A nanobody against the sulfurtransferase TusA

The target is TusA, a small sulfur-carrier protein, here from Thermaceae. The site takes in an exposed strand, a neighbouring helix and the loops around them.

Target sequence: MANVPTPDAVLEATEAAGYEGAICATLTPLIRRRLDDLASGQVLEIRTDDQSARLDVPSWCRLSGNPLVATLEEGPLIRFLIRKK

Starting nanobody: QVQLQESGGGLVQAGGSLRLSCAASGRTISDLTIGWFRQAPGKEREFVATVRWSGGSEVYADFVKGRFTLSRDNAKNMVYLQMNSLKPEDTAVYYCGAGDPRFYSRNERSYDYWGQGTQVTVSS

This is the structural model for those sequences.
Amino acid sequence: MANVPTPDAVLEATEAAGYEGAICATLTPLIRRRLDDLASGQVLEIRTDDQSARLDVPSWCRLSGNPLVATLEEGPLIRFLIRKK
Amino acid sequence: QVQLQESGGGLVQAGGSLRLSCAASGRTISDLTIGWFRQAPGKEREFVATVRWSGGSEVYADFVKGRFTLSRDNAKNMVYLQMNSLKPEDTAVYYCGAGDPRFYSRNERSYDYWGQGTQVTVSS
Repeated sequence: MANVPTPDAVLEATEAAGYEGAICATLTPLIRRRLDDLASGQVLEIRTDDQSARLDVPSWCRLSGNPLVATLEEGPLIRFLIRKK
Repeated sequence: QVQLQESGGGLVQAGGSLRLSCAASGRTISDLTIGWFRQAPGKEREFVATVRWSGGSEVYADFVKGRFTLSRDNAKNMVYLQMNSLKPEDTAVYYCGAGDPRFYSRNERSYDYWGQGTQVTVSS
């Protein structure tokens, strides 16, 4: 049984939720905005079906200094768990 | 552009029940994430429960331990917090907050609109 941290916040960035992920710049600014709502050490989960996020989110986490603590996949759905630095 | 009003608070003995209501206007609750928070004297506002309308997910703080249940009435544009097995430590002002329907959070800073609160007092 995998230990996935319970997120403190969840952002739905899927087509079903009305997310239009035509460009990756739309997702990462939104991630930053939502992380700003959290305290250091809290976890944000991003749920997305935007396949470009597979590269963009890990790269952004590395550059921004917010650790990517888990990536989970369920068909086209990707769940990123990011810890606020 | 969104207004929230809590009601249903009052004085109740330990072990009793209350149902809080959060009436929303300006936007439908199906287009909002609604969260309940509480603030006891001398303490910071703390998360109680939240619901995402889309997908129907409900999240509760650990201290709730099944005692509180969220529900909603879309026709009346209301969200309810049913509180059972109340304890003196549940005494607080209870607030409902509203935010982005695609985002739910245990953190109060994620909610853009707030009601004025309703007092719940649980006597021993």

Residues are numbered sequentially along each chain, not by an antibody scheme. The nanobody's CDR3 loop pairs its backbone with target Asp8, Val10 and Glu12, while its side chains reach target Arg34 and Asp37 on the helix. All structures and effects on binding described here are computed, not measured. Each step makes one replacement in the current lead, the best design so far, which at first is the starting nanobody.

1. S105F, in CDR3, sharply decreases predicted affinity and is dropped. The binder's serine rests against target Ala9 on the strand, whereas the phenylalanine variant cannot be placed reliably. A large ring probably does not fit so close to the paired backbones.

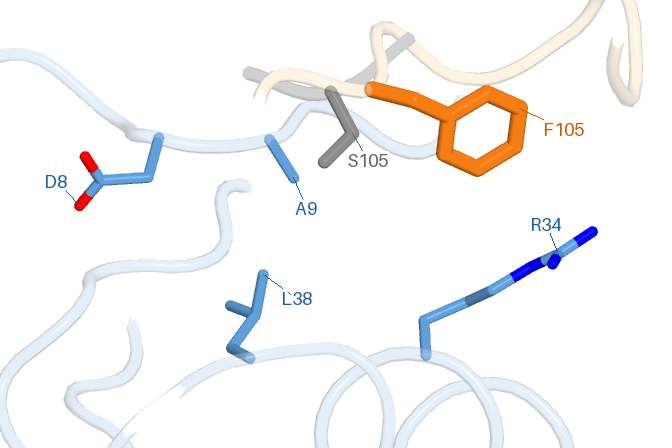
S105F laid onto the earlier pose, with the old side chain gray, the new one orange, and target Asp8, Ala9, Arg34 and Leu38 blue. These views use one predicted model apiece and draw its polar contacts as dashes; the text goes by what most predictions agree on, which may be fewer bonds.

2. With S110D, also in CDR3, the modelled interaction gets much weaker, so serine stays. Binder Ser110 hydrogen-bonds to target Asp37, and the variant has no dependable binding geometry. Exchanging a hydroxyl donor for a carboxylate likely turns attraction into repulsion between two acids.

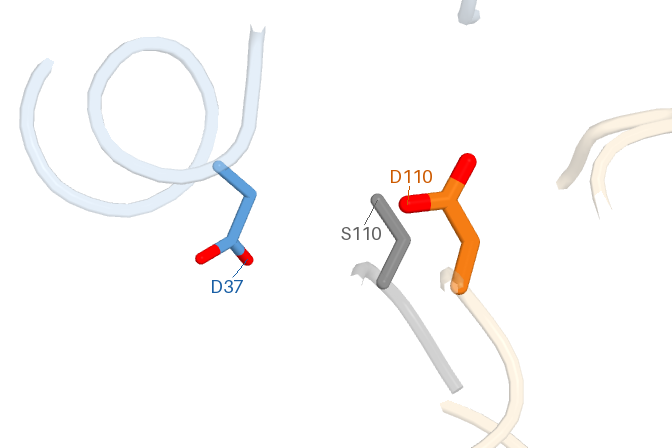
S110D beside target Asp37.

3. The CDR3 replacement D100L causes a large decrease in predicted affinity and is discarded. Binder Asp100 forms a salt bridge with target Arg34. Leucine cannot offer that charge, which may explain why no convincing complex emerges.

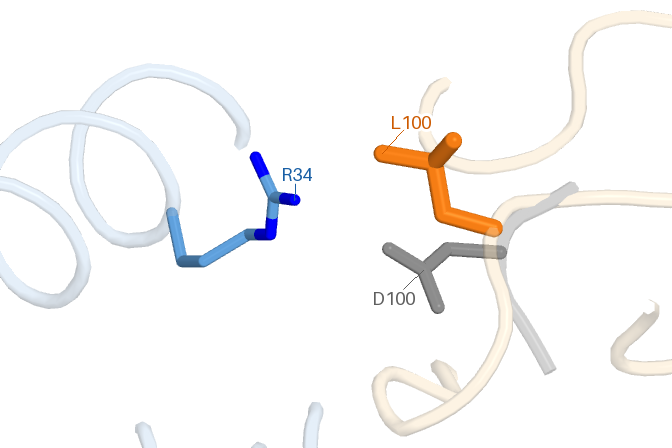
D100L with target Arg34.

4. G55Y, in CDR2, leaves predicted affinity about the same and is not adopted. The glycine has no consistent contact with the target, while the tyrosine lies against target Glu12. This extra contact at the rim appears to add little.

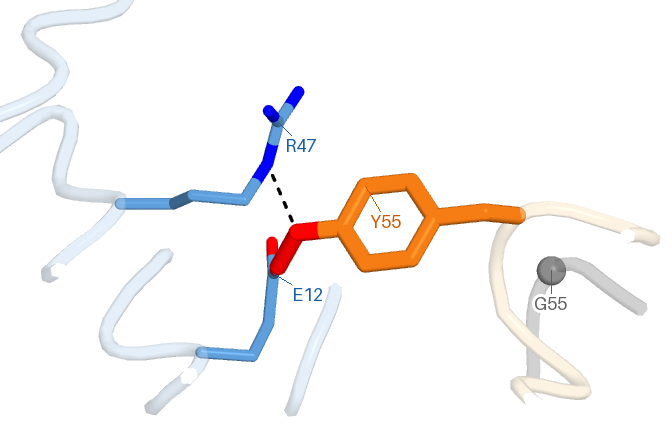
G55Y near target Glu12 and Arg47.

5. Y104G, in CDR3, makes the modelled interaction far weaker, and the current lead stands. Binder Tyr104 leans on target Val10 and shares a backbone hydrogen bond with it; with glycine, the nanobody's placement becomes uncertain. Glycine could make the same bond, but its flexibility may unsettle the extended shape that pairing requires.

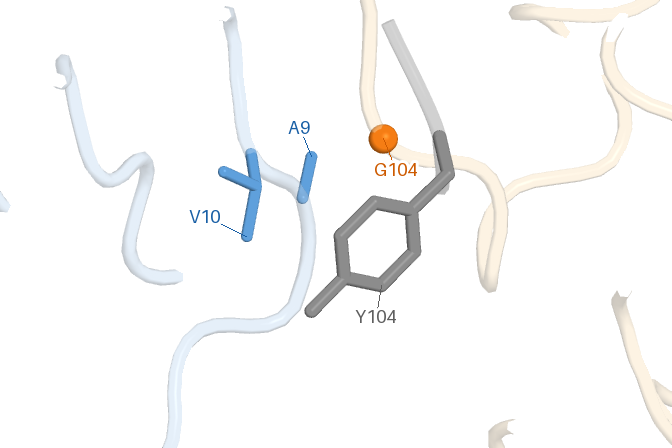
Y104G superimposed on the earlier pose, with target Ala9 and Val10.

6. Predicted affinity is essentially unchanged by R109Q in CDR3, and arginine is retained. Binder Arg109 hydrogen-bonds to the backbone of target Asp37, a residue that glutamine only grazes. Neither that bond nor the positive charge seems essential.

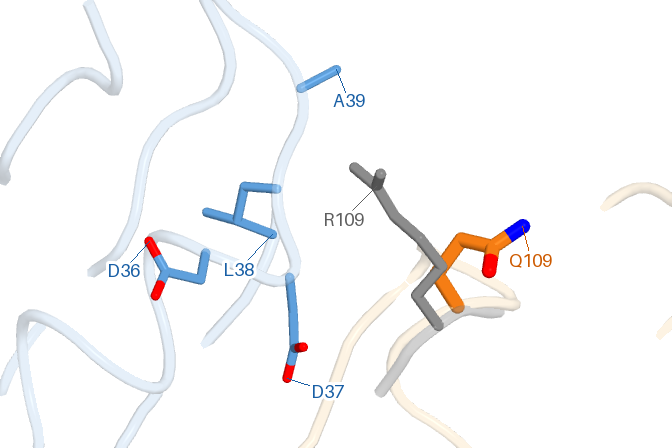
R109Q alongside target Asp36, Asp37, Leu38 and Ala39.

7. The modelled interaction gets weaker with R106E in CDR3, which is set aside. Binder Arg106 lies against target Asp8, their backbones joined by a hydrogen bond, but the variant has no well-defined position. Glutamate keeps the same backbone groups, so the likelier problem is its negative charge beside the target's aspartate.

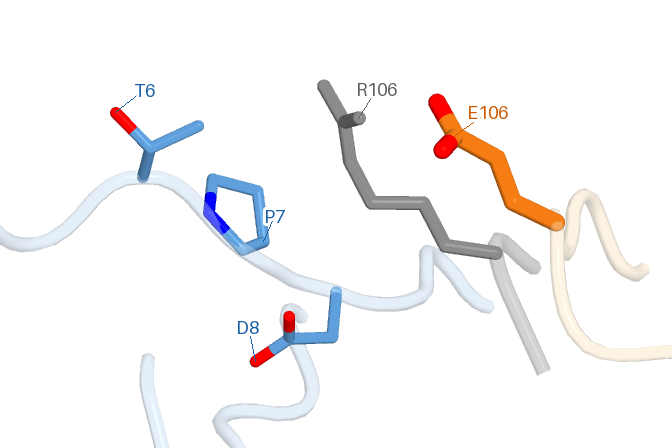
R106E with target Thr6, Pro7 and Asp8.

8. R52T, in CDR2, makes little difference to predicted affinity and is not carried forward. The salt bridge from binder Arg52 to target Glu12 gives way to a marginal contact, while binder Asp100 gains packing against target Arg34. Either the bridge is worth little, as exposed ones often are, or the new packing offsets its loss.

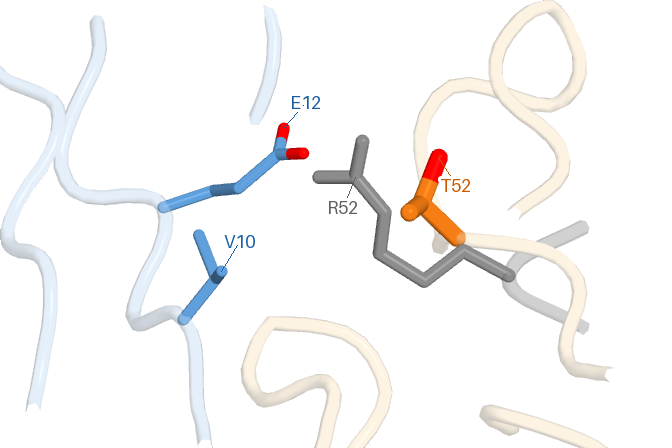
R52T near target Val10 and Glu12.

9. N107I, in CDR3, increases predicted affinity, and this variant becomes the current lead. The asparagine hydrogen-bonds to target Gln42 and the backbone of target Asp37. Isoleucine gives up those bonds and nestles against target Asp8, Leu38 and Gln42. Covering nonpolar surface around the leucine plausibly repays more than hydrogen bonds that must compete with water.

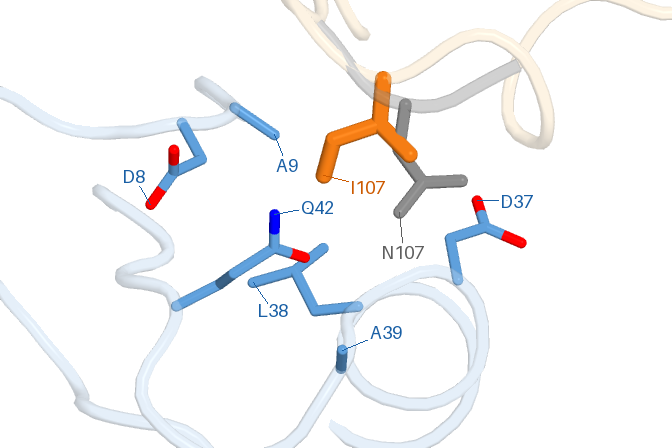
N107I among target Asp8, Asp37, Leu38 and Gln42.

10. Predicted affinity decreases with R102W in CDR3, so the current lead is kept. Like the arginine, tryptophan makes a backbone hydrogen bond with target Glu12 and touches target Ala17, and it also reaches target Tyr19. The contacts do not explain the decline, though losing a positive charge near the glutamate may contribute.

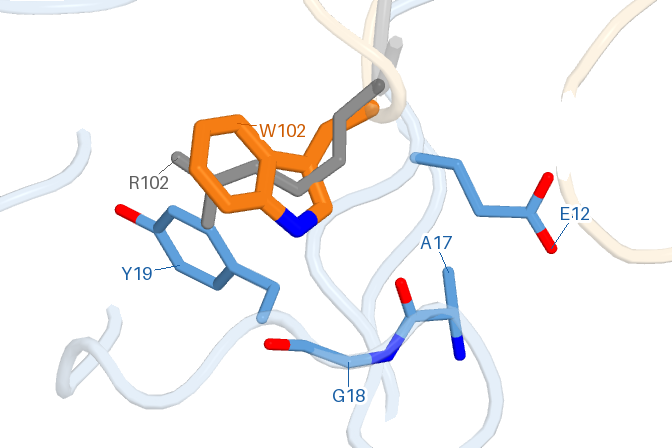
R102W with target Glu12, Ala17, Gly18 and Tyr19.

11. F103Y, in CDR3, weakens the modelled interaction and is not kept. Binder Phe103 sits between strand and helix, against target Ala9, Val10, Leu11, Arg34 and Leu44. Tyrosine gains a hydrogen bond to target Asp37 but loses the Leu44 contact. Its hydroxyl seems to spoil the ring's fit in this largely hydrophobic pocket.

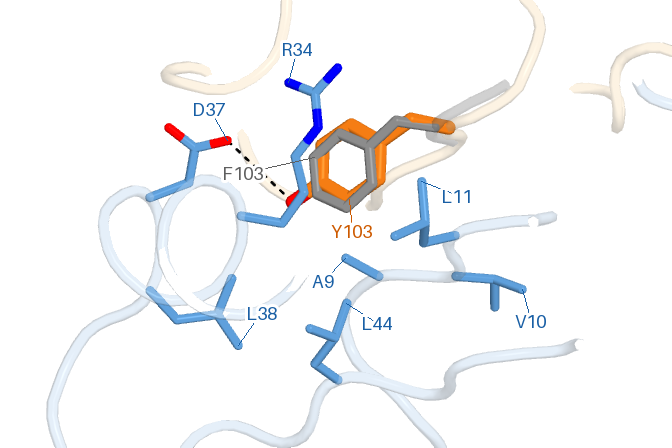
F103Y amid target Ala9, Leu11, Arg34, Asp37 and Leu44.

12. S105D brings a steep decrease in predicted affinity and is rejected. Binder Ser105 still touches target Ala9 in the current lead, while the aspartate variant finds no trustworthy arrangement. The carboxylate may be too large for the space, and its charge unwelcome near target Asp8.

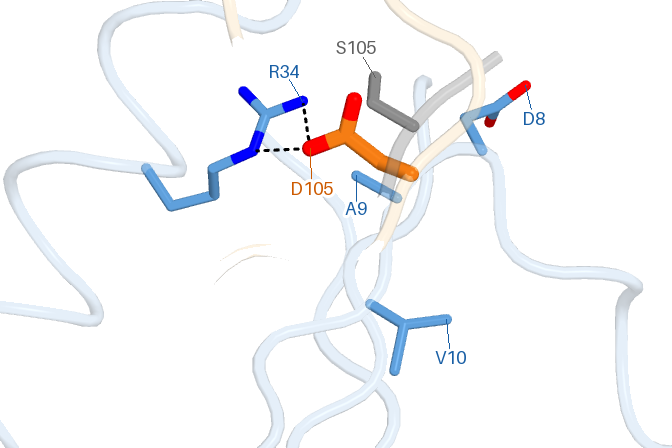
S105D beside target Asp8, Ala9, Val10 and Arg34.

13. With S105I, the modelled interaction gets much weaker, and serine again remains. Its contact with target Ala9 gives way to an uncertain complex. Aromatic, acidic and aliphatic replacements all do badly here and all are larger than serine, which suggests a size limit, although the hydroxyl could matter too.

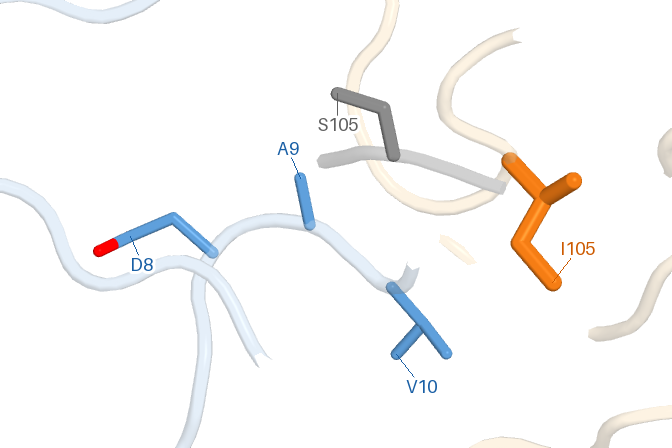
S105I with target Asp8, Ala9 and Val10.

14. Y104Q greatly increases predicted affinity and joins N107I in the current lead. Glutamine preserves the backbone hydrogen bond with target Val10 but loses the tyrosine's packing there, so the contacts do not account for the gain. Read alongside step 5, the result suggests that the ring is dispensable, while a side chain that supports an extended backbone is needed.

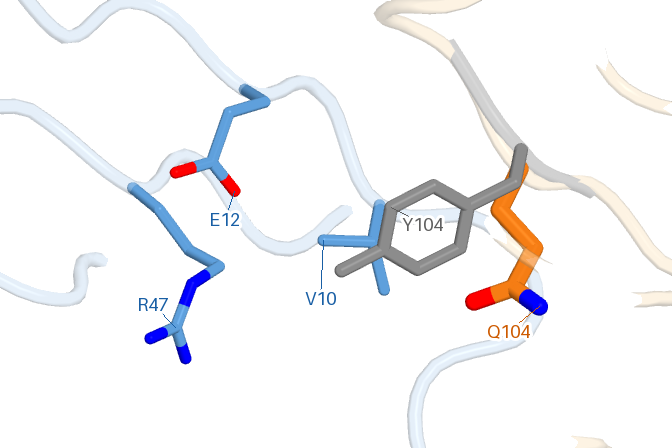
Y104Q near target Val10, Glu12 and Arg47.

15. Predicted affinity decreases sharply with D100E, and aspartate is retained. Binder Asp100 pairs with target Arg34, yet the glutamate variant, with the same charge, cannot be positioned with confidence. Together with D100L, this implies that the salt bridge depends on side-chain length as well as charge.

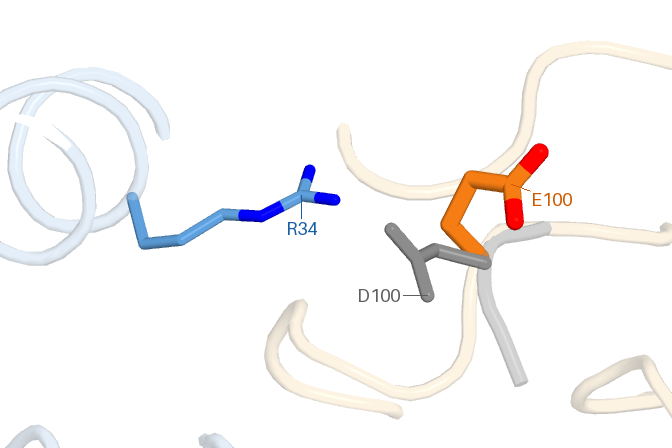
D100E overlaid on the earlier pose, with target Arg34.

16. F103Y, now made with binder Gln104 present, again weakens the modelled interaction and is dropped. The ring still meets target Ala9, Val10, Leu11 and Arg34, this time without a hydrogen bond to target Asp37. Both tyrosine variants lose contact with target Leu44, making poorer hydrophobic packing the likely common cause.

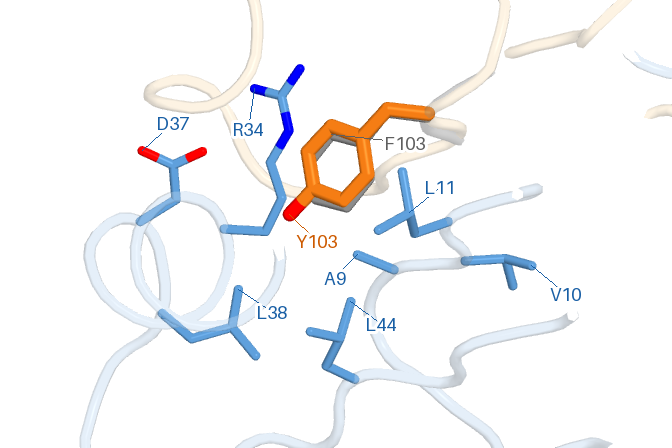
F103Y in the Gln104 design, with target Ala9, Leu11, Arg34, Asp37 and Leu44.

17. R102I makes the modelled interaction far weaker, leaving the current lead in place. Binder Arg102 lies against target Glu12 and Ala17 and bonds to the backbone of the former, whereas the variant settles into no reliable position. As with tryptophan, lost charge may matter, and branching close to the backbone could add a further penalty.

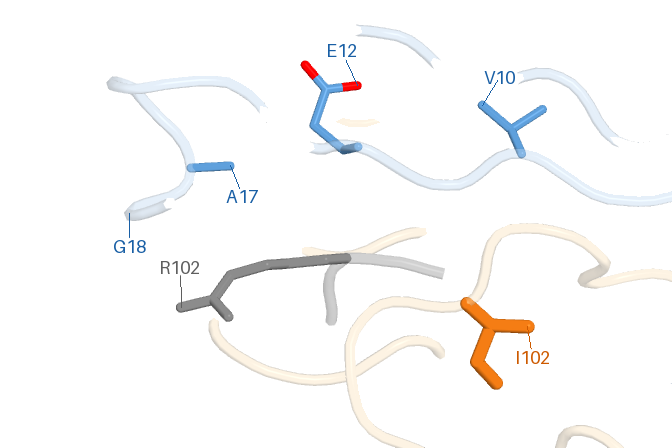
R102I laid onto the earlier pose, with target Val10, Glu12, Ala17 and Gly18.

The best design overall comes from step 14 and carries N107I and Y104Q. Its predicted affinity is far higher than that of the starting nanobody, although its interface is modelled with only moderate confidence.

Final nanobody: QVQLQESGGGLVQAGGSLRLSCAASGRTISDLTIGWFRQAPGKEREFVATVRWSGGSEVYADFVKGRFTLSRDNAKNMVYLQMNSLKPEDTAVYYCGAGDPRFQSRIERSYDYWGQGTQVTVSS

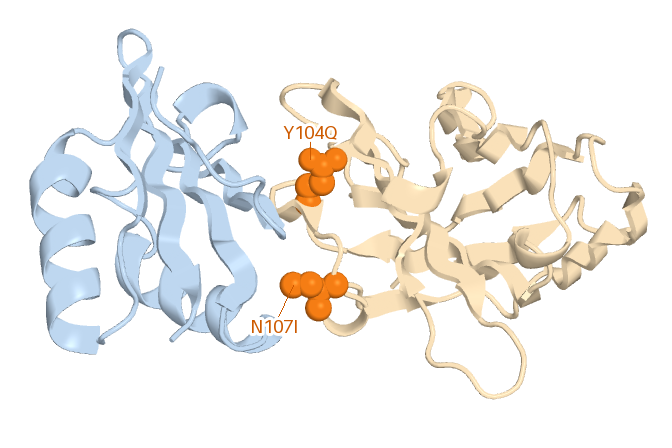
The final complex, with the target pale blue, the binder pale orange, and the N107I and Y104Q side chains as orange spheres.

The predictions favor a binder whose CDR3 runs along the target's exposed strand, with the backbones of binder residues 102, 104 and 106 paired to target Glu12, Val10 and Asp8. Among the side chains tried, they prefer arginine at 102 and 106 beside the target's acids, and glutamine at 104. Binder Phe103 fills the hydrophobic pocket, and binder Ile107 covers target Leu38. On the helix, target Arg34 calls for aspartate at binder position 100, and target Asp37 for a hydrogen-bond donor such as serine at 110.

The predictions disfavor enlarging binder Ser105, placing acids at 106 or 110, using glycine at 104, adding a hydroxyl at 103, putting hydrophobic residues at 102, and changing the length or charge of Asp100. Binder positions 52, 55 and 109 appear more tolerant, although each is tested with only one replacement.